The target was the nickel-responsive regulator.

Target sequence: MQRLTISLDDRLAAELDELMRLRGYSSRSEAFRDMLRRDLGQQAAAADPEAPFIAVLSYVYDHHERQLATRLTELQHDHHELTVSTMHAHLSHDECVETAILRGPLGVLTDFAQSVIAQTGVRHGSINLVPLDAPAARDAKKITVHAAMTAEHGRAGDREQGHRHPHKHAHKHA

Starting nanobody, numbered sequentially along the chain: QVQLVESGGGLVQAEGSLRLSCLVSGDVSKAYILGWYRQAPGKQREFVARINHHDTTKYADSVRGRFTISKDNSKKTLYLQMGSLQPEDTAVYYCRLLTAREYWGQGTQVTVSS

A model of the two together, with the target as the first chain:
Amino acid sequence: MQRLTISLDDRLAAELDELMRLRGYSSRSEAFRDMLRRDLGQQAAAADPEAPFIAVLSYVYDHHERQLATRLTELQHDHHELTVSTMHAHLSHDECVETAILRGPLGVLTDFAQSVIAQTGVRHGSINLVPLDAPAARDAKKITVHAAMTAEHGRAGDREQGHRHPHKHAHKHA
Amino acid sequence: QVQLVESGGGLVQAEGSLRLSCLVSGDVSKAYILGWYRQAPGKQREFVARINHHDTTKYADSVRGRFTISKDNSKKTLYLQMGSLQPEDTAVYYCRLLTAREYWGQGTQVTVSS
Repeated sequence: MQRLTISLDDRLAAELDELMRLRGYSSRSEAFRDMLRRDLGQQAAAADPEAPFIAVLSYVYDHHERQLATRLTELQHDHHELTVSTMHAHLSHDECVETAILRGPLGVLTDFAQSVIAQTGVRHGSINLVPLDAPAARDAKKITVHAAMTAEHGRAGDREQGHRHPHKHAHKHA
Repeated sequence: QVQLVESGGGLVQAEGSLRLSCLVSGDVSKAYILGWYRQAPGKQREFVARINHHDTTKYADSVRGRFTISKDNSKKTLYLQMGSLQPEDTAVYYCRLLTAREYWGQGTQVTVSS
């Protein structure tokens, strides 16, 4: 285990402590490791548009907006093979939340998600990306040391130091 | 269903050029990645070039500057313009479509003679 010392200005340190309290982290180290794992997972994914992912897409819309409902239906139909499952819930008389669990290549998933979120009348759109780790598991293991060094020198464009992400064809995980 | 049919392969002299085509038929997702791969005898299939639906491209280092990938959406056709061909470019070239699923064509032979 490596030890890391980080200096934060007083305002940022107070914001971290508030975040820890709201989210229930028991230590700054736990919070930092969790935030770092999420960021590194997203960075690794952004490097390879063919990498297999799960995406959880959520958004809110008014189901009485006929043109919007039609456009959303057409988008989902045009990309139906990505869908693992969907959940639809009523928040009020007028508003629905939809959540879709999607599977596919990162570039395809993010493009579909953006096309949904960009629809006029769609609100609170978000996507959570979870890499599927068929033969690329080693990418997550290599990142830890470089992130520690970058934190000590302040932030510069350190993503070039990122570990090589194997570009694997989706057919290998079938 | 989706089908990919390659054409345009053949025998060509070193330093020559060739254009491969891949006709994509069927109901295809609006978001996709199309690509060319090749396999020389006794070797693993390797990446050559790819293009997504927004025309963003990537090339293998071994072909950068010599090959150009493009597509024509109205004809549903993917192209690979190959220039400055060398004997090491000899392979079966495959068209690949990646959506939620992966689709391959049957391949087309390219042979570059010295």

All structures and binding outcomes described here were predicted by computation, and none was measured in an assay.

The first candidate carried R96D/L98K in the binder's CDR3. In the starting design, which served as the baseline, Arg96 formed a salt bridge with target Glu50, and Leu98 packed against target Glu50 and Pro105. Predicted binding of this variant showed a loss relative to the baseline. No reliable pose emerged, so its contacts were unknown. Aspartate would face Glu50 with a like charge, and lysine would cover a proline ring less well than leucine, so either change could have been responsible.

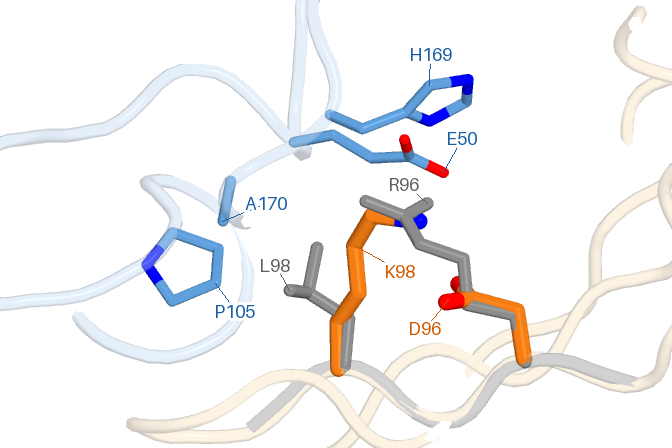
L98K/R96D laid onto the earlier pose near target Glu50 and Pro105, with old side chains gray, new ones orange and target residues blue. Here and below, any dashes link polar atoms that lie close in one sampled model; the description keeps to bonds found in a majority of the models.

The next candidate combined H53R in CDR2 with A100N in CDR3. Binder His53 packed against target Asp111 and hydrogen-bonded to it, while Ala100 rested on target Glu81 and Leu82. Judged against the baseline, the variant's predicted hold on the target was looser. It could not be placed with confidence, and this result alone did not separate the two changes.

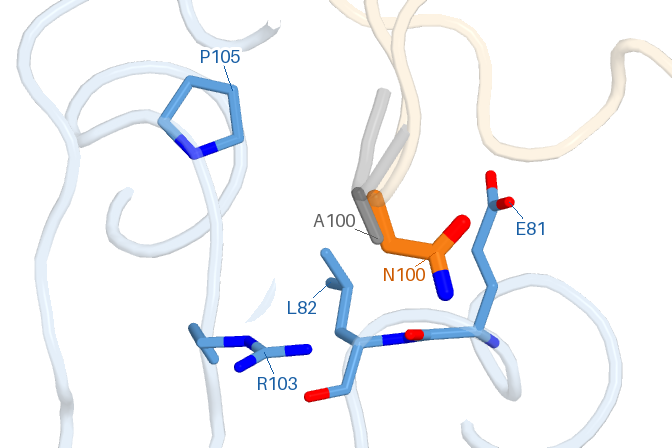
A100N laid onto the earlier pose beside target Glu81, Leu82, Arg103 and Pro105.

H53R was then made alone, again replacing the histidine that bonded to target Asp111. The binder bearing it was predicted to outperform the baseline. In a shifted pose, Arg53 kept the packing on Asp111, formed a salt bridge with it and hydrogen-bonded to target Ser115. Arginine's reach and dependable positive charge probably suited this acidic stretch of helix. By inference, A100N had caused the preceding loss, perhaps by putting a larger, polar group against target Leu82. H53R was carried forward in the new baseline.

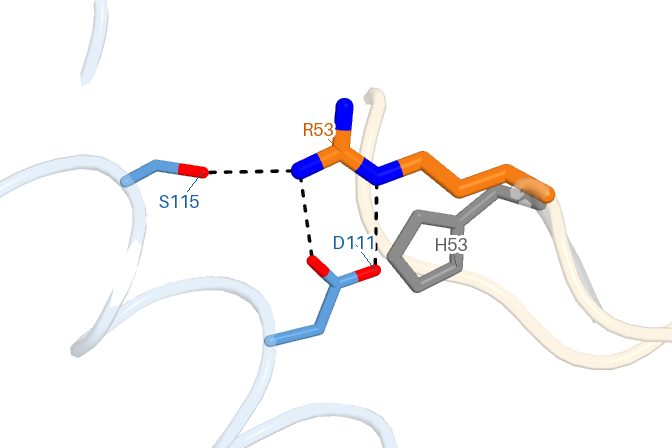
H53R with target Asp111 and Ser115, the old binder laid onto the new pose.

I33Y/R101I altered two binder loops at once. Ile33 in CDR1 packed against target Pro49, and Arg101 in CDR3 lay along target Glu81 and made a salt bridge with it. When the pair was introduced into the baseline, predicted binding declined sharply. No dependable pose was found. The tyrosine ring may have been too bulky beside Pro49, and isoleucine could not replace the charge pairing, but their separate costs were unknown.

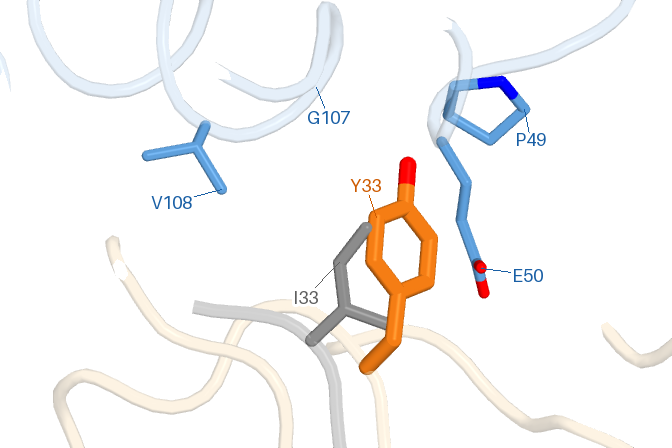
I33Y near target Pro49, Glu50, Gly107 and Val108.

S29P/K30S changed neighbors in CDR1. Binder Ser29 packed against target His79, whereas Lys30 only grazed target Asp78, His79 and Asp111. In this binder, the pair was predicted to boost binding. The pose shifted, with Pro29 resting on His79 and Ser30 hydrogen-bonding to it through both backbone and side chain. Binder Arg53 also gained a hydrogen bond to the backbone of target Asp111. A short polar residue probably let the loop approach His79 more closely than lysine had, and proline may have steadied it, although neither change was tested alone. Both joined H53R in the baseline.

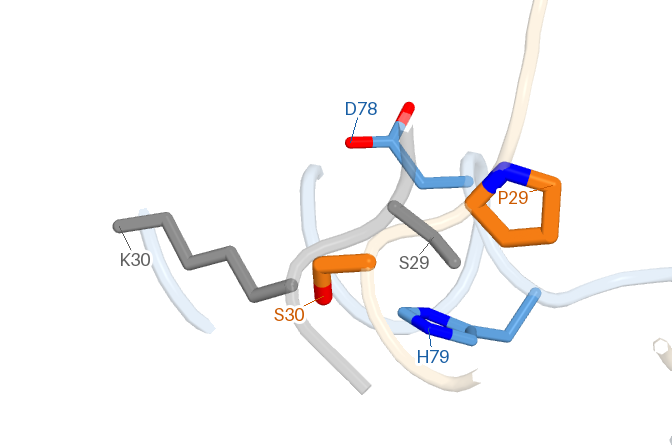
K30S/S29P beside target Asp78 and His79.

Y103P replaced a tyrosine at the end of the binder's CDR3 that made only glancing contact with target Glu81. Predicted binding of this candidate showed a large loss relative to the baseline, and no trustworthy pose was obtained. So faint a contact hardly explained the result. More likely, the tyrosine helped support CDR3, or proline, with its restricted backbone and missing amide hydrogen, distorted the base of the loop.

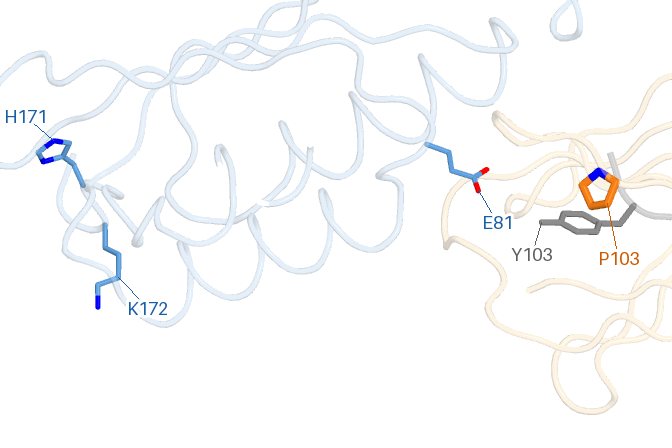
Y103P near target Glu81, His171 and Lys172.

D27V/Y103R paired another replacement of binder Tyr103, at the fringe of target Glu81, with a change at CDR1 Asp27, which had no consistent target contact. Judged against the baseline, the predicted hold on the target was far looser. The candidate had no convincing pose, and the old contacts did not account for the loss. Either residue might have been maintaining the shape of its loop.

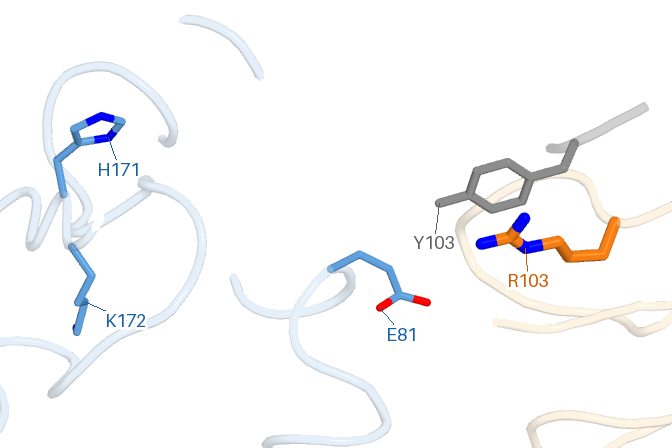
Y103R near target Glu81, His171 and Lys172.

A31M/N52H enlarged two binder residues. Ala31 hydrogen-bonded through its backbone to target His79 and nestled against target Val108, Asp111 and Phe112, while Asn52 in CDR2 only brushed Asp111. The binder bearing both changes was predicted to underperform the baseline by a wide margin. Met31 kept the backbone bond and packed on His79 and Asp111, but left Val108 and Phe112. His52 packed against target Gly107 and hydrogen-bonded to its backbone and to Asp111. Binder Pro29 and Ser30 gained contacts with target Asp78, but Ser30 lost its backbone bond to His79, and Arg53 lost its bond to target Ser115. Methionine may have been too large for the nonpolar niche that alanine occupied, though a cost from His52 could not be excluded. The added contacts evidently did not compensate.

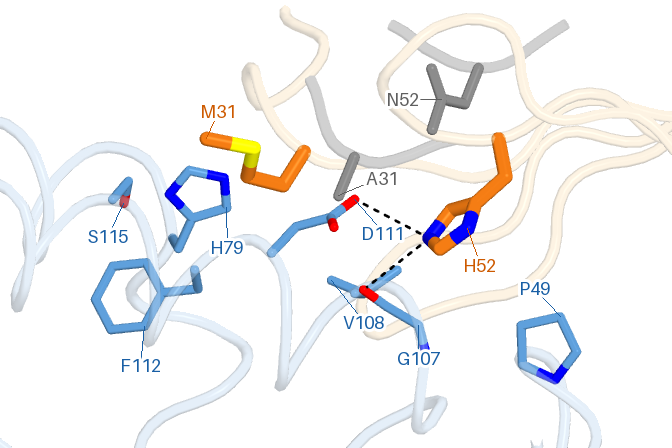
A31M/N52H among target His79, Gly107, Val108, Asp111, Phe112 and Ser115.

In the baseline for I33M/R53Q, binder Ile33 packed against target Pro49 and Val108, and Arg53 packed on target Asp111 while hydrogen-bonding to its backbone and to target Ser115. When these changes were introduced, predicted binding declined. The pose moved, and Met33 lay against target Pro49 and Glu50 instead. Gln53 still packed on Asp111 and hydrogen-bonded to it, but did not bond to Ser115. Binder Pro29 and Ala31 picked up packing on target Asp78 and His79, respectively, yet Ala31 also left Val108. The loss of charge at position 53 and of nonpolar packing on Val108 were both plausible causes.

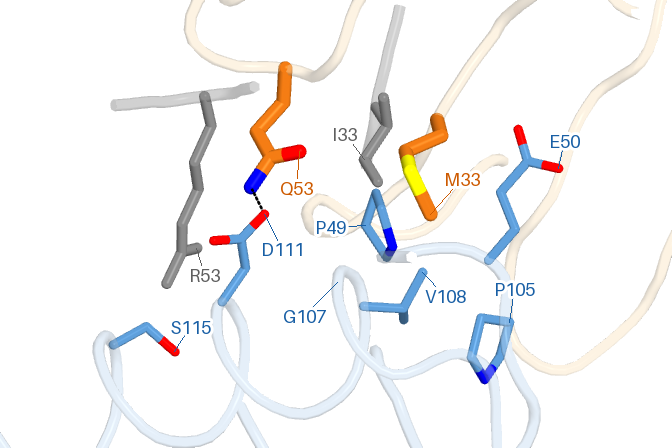
I33M/R53Q with target Pro49, Glu50, Val108, Asp111 and Ser115.

R53E/Y103S reversed the charge of the binder arginine that engaged target Asp111 and Ser115, and shortened the tyrosine that skimmed target Glu81. In this binder, the combination was predicted to reduce binding. In the altered pose, Glu53 still packed on Asp111 but brought a like charge close to it, and the Ser115 bond was gone. Ser103 had no lasting contact, while binder Ser30 gained a backbone hydrogen bond to target Asp78. Repulsion was a likely contributor, although removing the tyrosine may also have mattered.

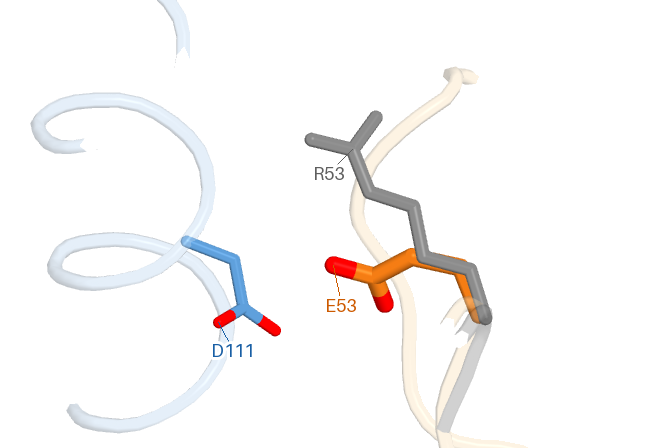
R53E beside target Asp111, the old binder laid onto the new pose.

S30D replaced the binder serine whose backbone and side chain both hydrogen-bonded to target His79. Predicted binding of this candidate was about at parity with the baseline. The pose shifted, and Asp30 kept a side-chain bond to His79 without the backbone one. Either short polar residue apparently could partner the histidine. With no clear gain, serine was retained.

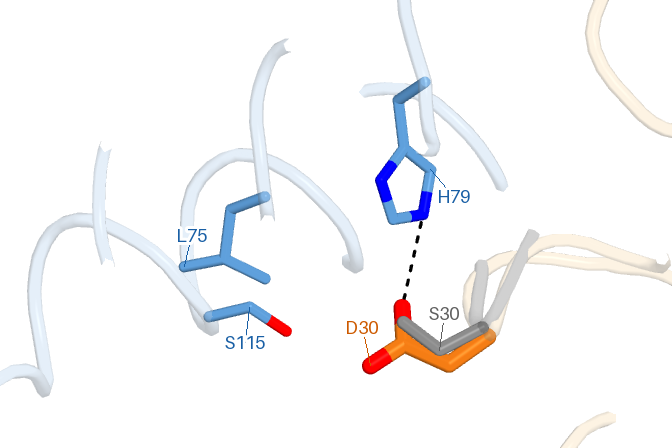
S30D near target Leu75, His79 and Ser115.

L98W/Y103M changed binder Leu98, which lay against target Glu50 and Pro105, together with Tyr103 at the edge of target Glu81. Judged against the baseline, this variant's predicted hold was much looser. Trp98 packed on the same partners as leucine, and Met103 made no persistent contact, but the pose moved. Binder Ser30 gained hydrogen bonds to target Asp78 and Ala31 gained packing on target His79, while Arg53 lost its bonds to target Ser115 and the Asp111 backbone. The large indole may have displaced the binder enough to disturb CDR2, or CDR3 may have suffered from losing its tyrosine.

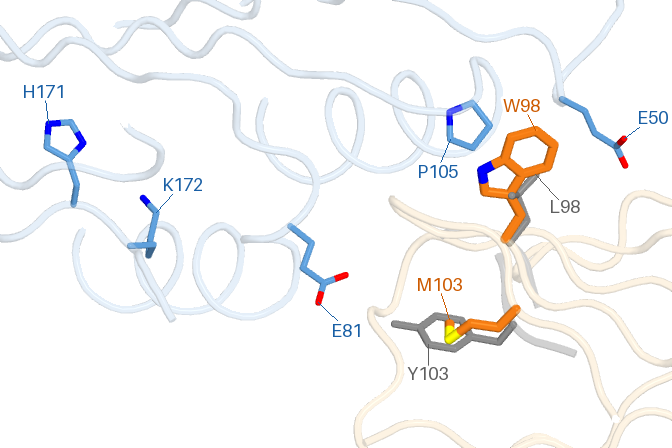
L98W/Y103M near target Glu50, Glu81, Pro105, His171 and Lys172.

P29R/R101S added an arginine to one binder loop and removed one from another. Pro29 rested on target His79, and Arg101 packed against target Glu81 and formed a salt bridge with it. The binder bearing these changes was predicted to perform much like the baseline. In a shifted pose, Arg29 packed against target Asp78 and formed a salt bridge there, while Ser101 scarcely reached Glu81. Binder Ser30 traded its backbone bond to His79 for packing, Ala31 left target Phe112, and Arg53 lost its bond to the backbone of target Asp111. One salt bridge may have compensated for the other, but neither change was isolated, and neither was kept.

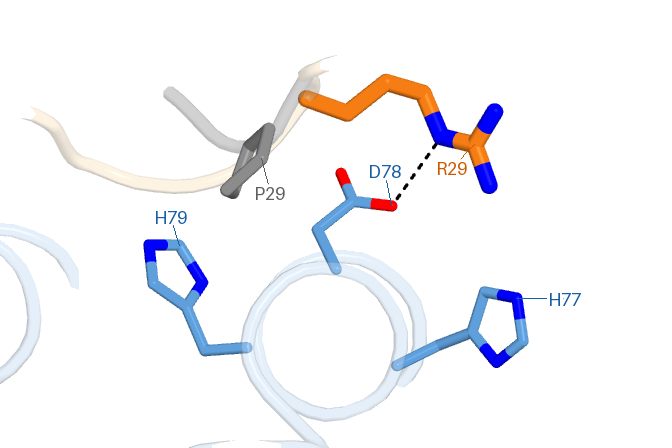
P29R beside target His77, Asp78 and His79.

L98E/A100Y replaced two nonpolar residues of the binder's CDR3: Leu98, on target Glu50 and Pro105, and Ala100, on target Glu81 and Leu82. When the pair was introduced into the baseline, predicted binding fell steeply. No pose could be assigned with confidence. Glutamate would be expected to repel Glu50, and tyrosine might not fit where alanine had sat, so both were suspect.

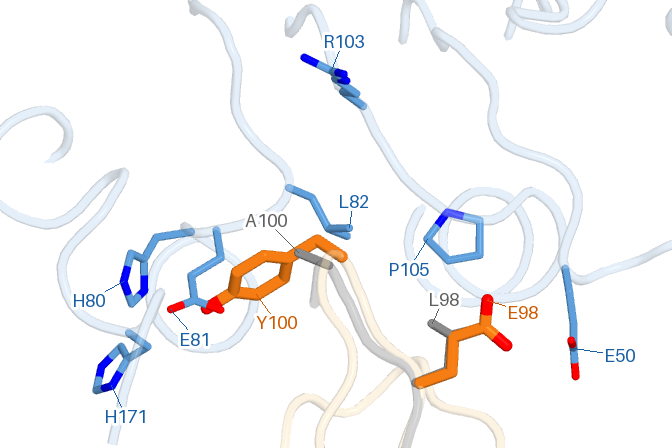
A100Y/L98E laid onto the earlier pose near target Glu50, Glu81, Leu82 and Pro105.

Y32F removed the hydroxyl from a binder CDR1 tyrosine that lightly touched target Val108 and Asp111. In this binder, the change was predicted to leave binding essentially unaltered. Despite a shift in pose, Phe32 made the same marginal contacts, suggesting that the hydroxyl contributed little. Tyrosine was retained.

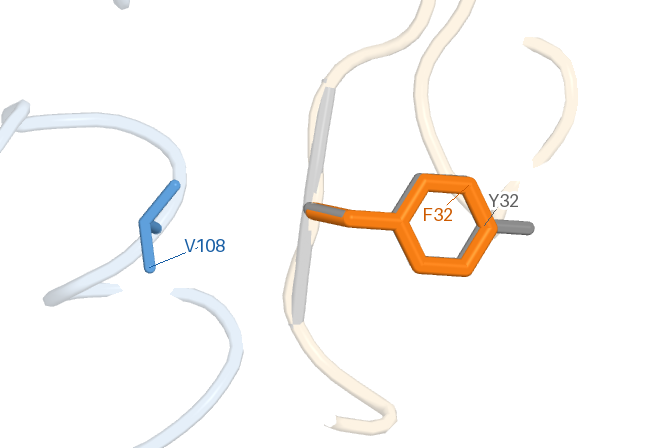
Y32F near target Val108, the old binder laid onto the new pose.

The best design overall therefore carried S29P/K30S/H53R. It was predicted to bind far better than the starting nanobody, with moderate confidence in the modelled interface.

Final sequence: QVQLVESGGGLVQAEGSLRLSCLVSGDVPSAYILGWYRQAPGKQREFVARINRHDTTKYADSVRGRFTISKDNSKKTLYLQMGSLQPEDTAVYYCRLLTAREYWGQGTQVTVSS

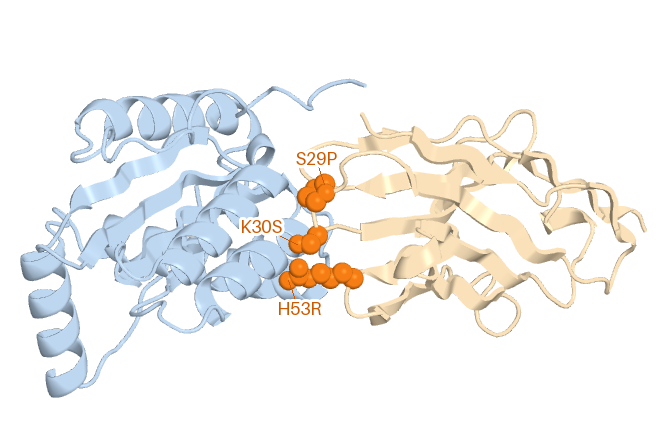
The whole final complex, with the target pale blue, the binder pale orange and side chains that differ from the start shown as orange spheres.

Taken together, the predictions favored a binder that met the target's acidic residues with positive charges and hydrogen bonds, and its nonpolar patches with modestly sized side chains. The clearest preference was for arginine at binder position 53, engaging target Asp111 and Ser115, with binder His54 also bonding to Asp111. Target His79 was well served by binder Pro29 and a short polar residue, serine or aspartate, at position 30. Target Glu50 was held by binder Arg96 and framework Tyr37. Target Glu81 paired with binder Arg101, although that bridge could be given up in a candidate that gained one to target Asp78.

The favored packing came from binder Ala31 against target Val108 and Phe112, Ile33 and Arg50 against target Pro49, Leu98 against target Pro105, and Ala100 against target Leu82. Binder position 32 accepted tyrosine or phenylalanine. The predictions argued against acidic side chains facing target Glu50 or Asp111, and against bulkier or more polar replacements at binder positions 31, 33, 98 and 100, though this evidence came from paired changes. They also favored keeping binder Tyr103 despite its faint contact: every candidate that replaced it was predicted to bind less well, with only the proline change tested alone.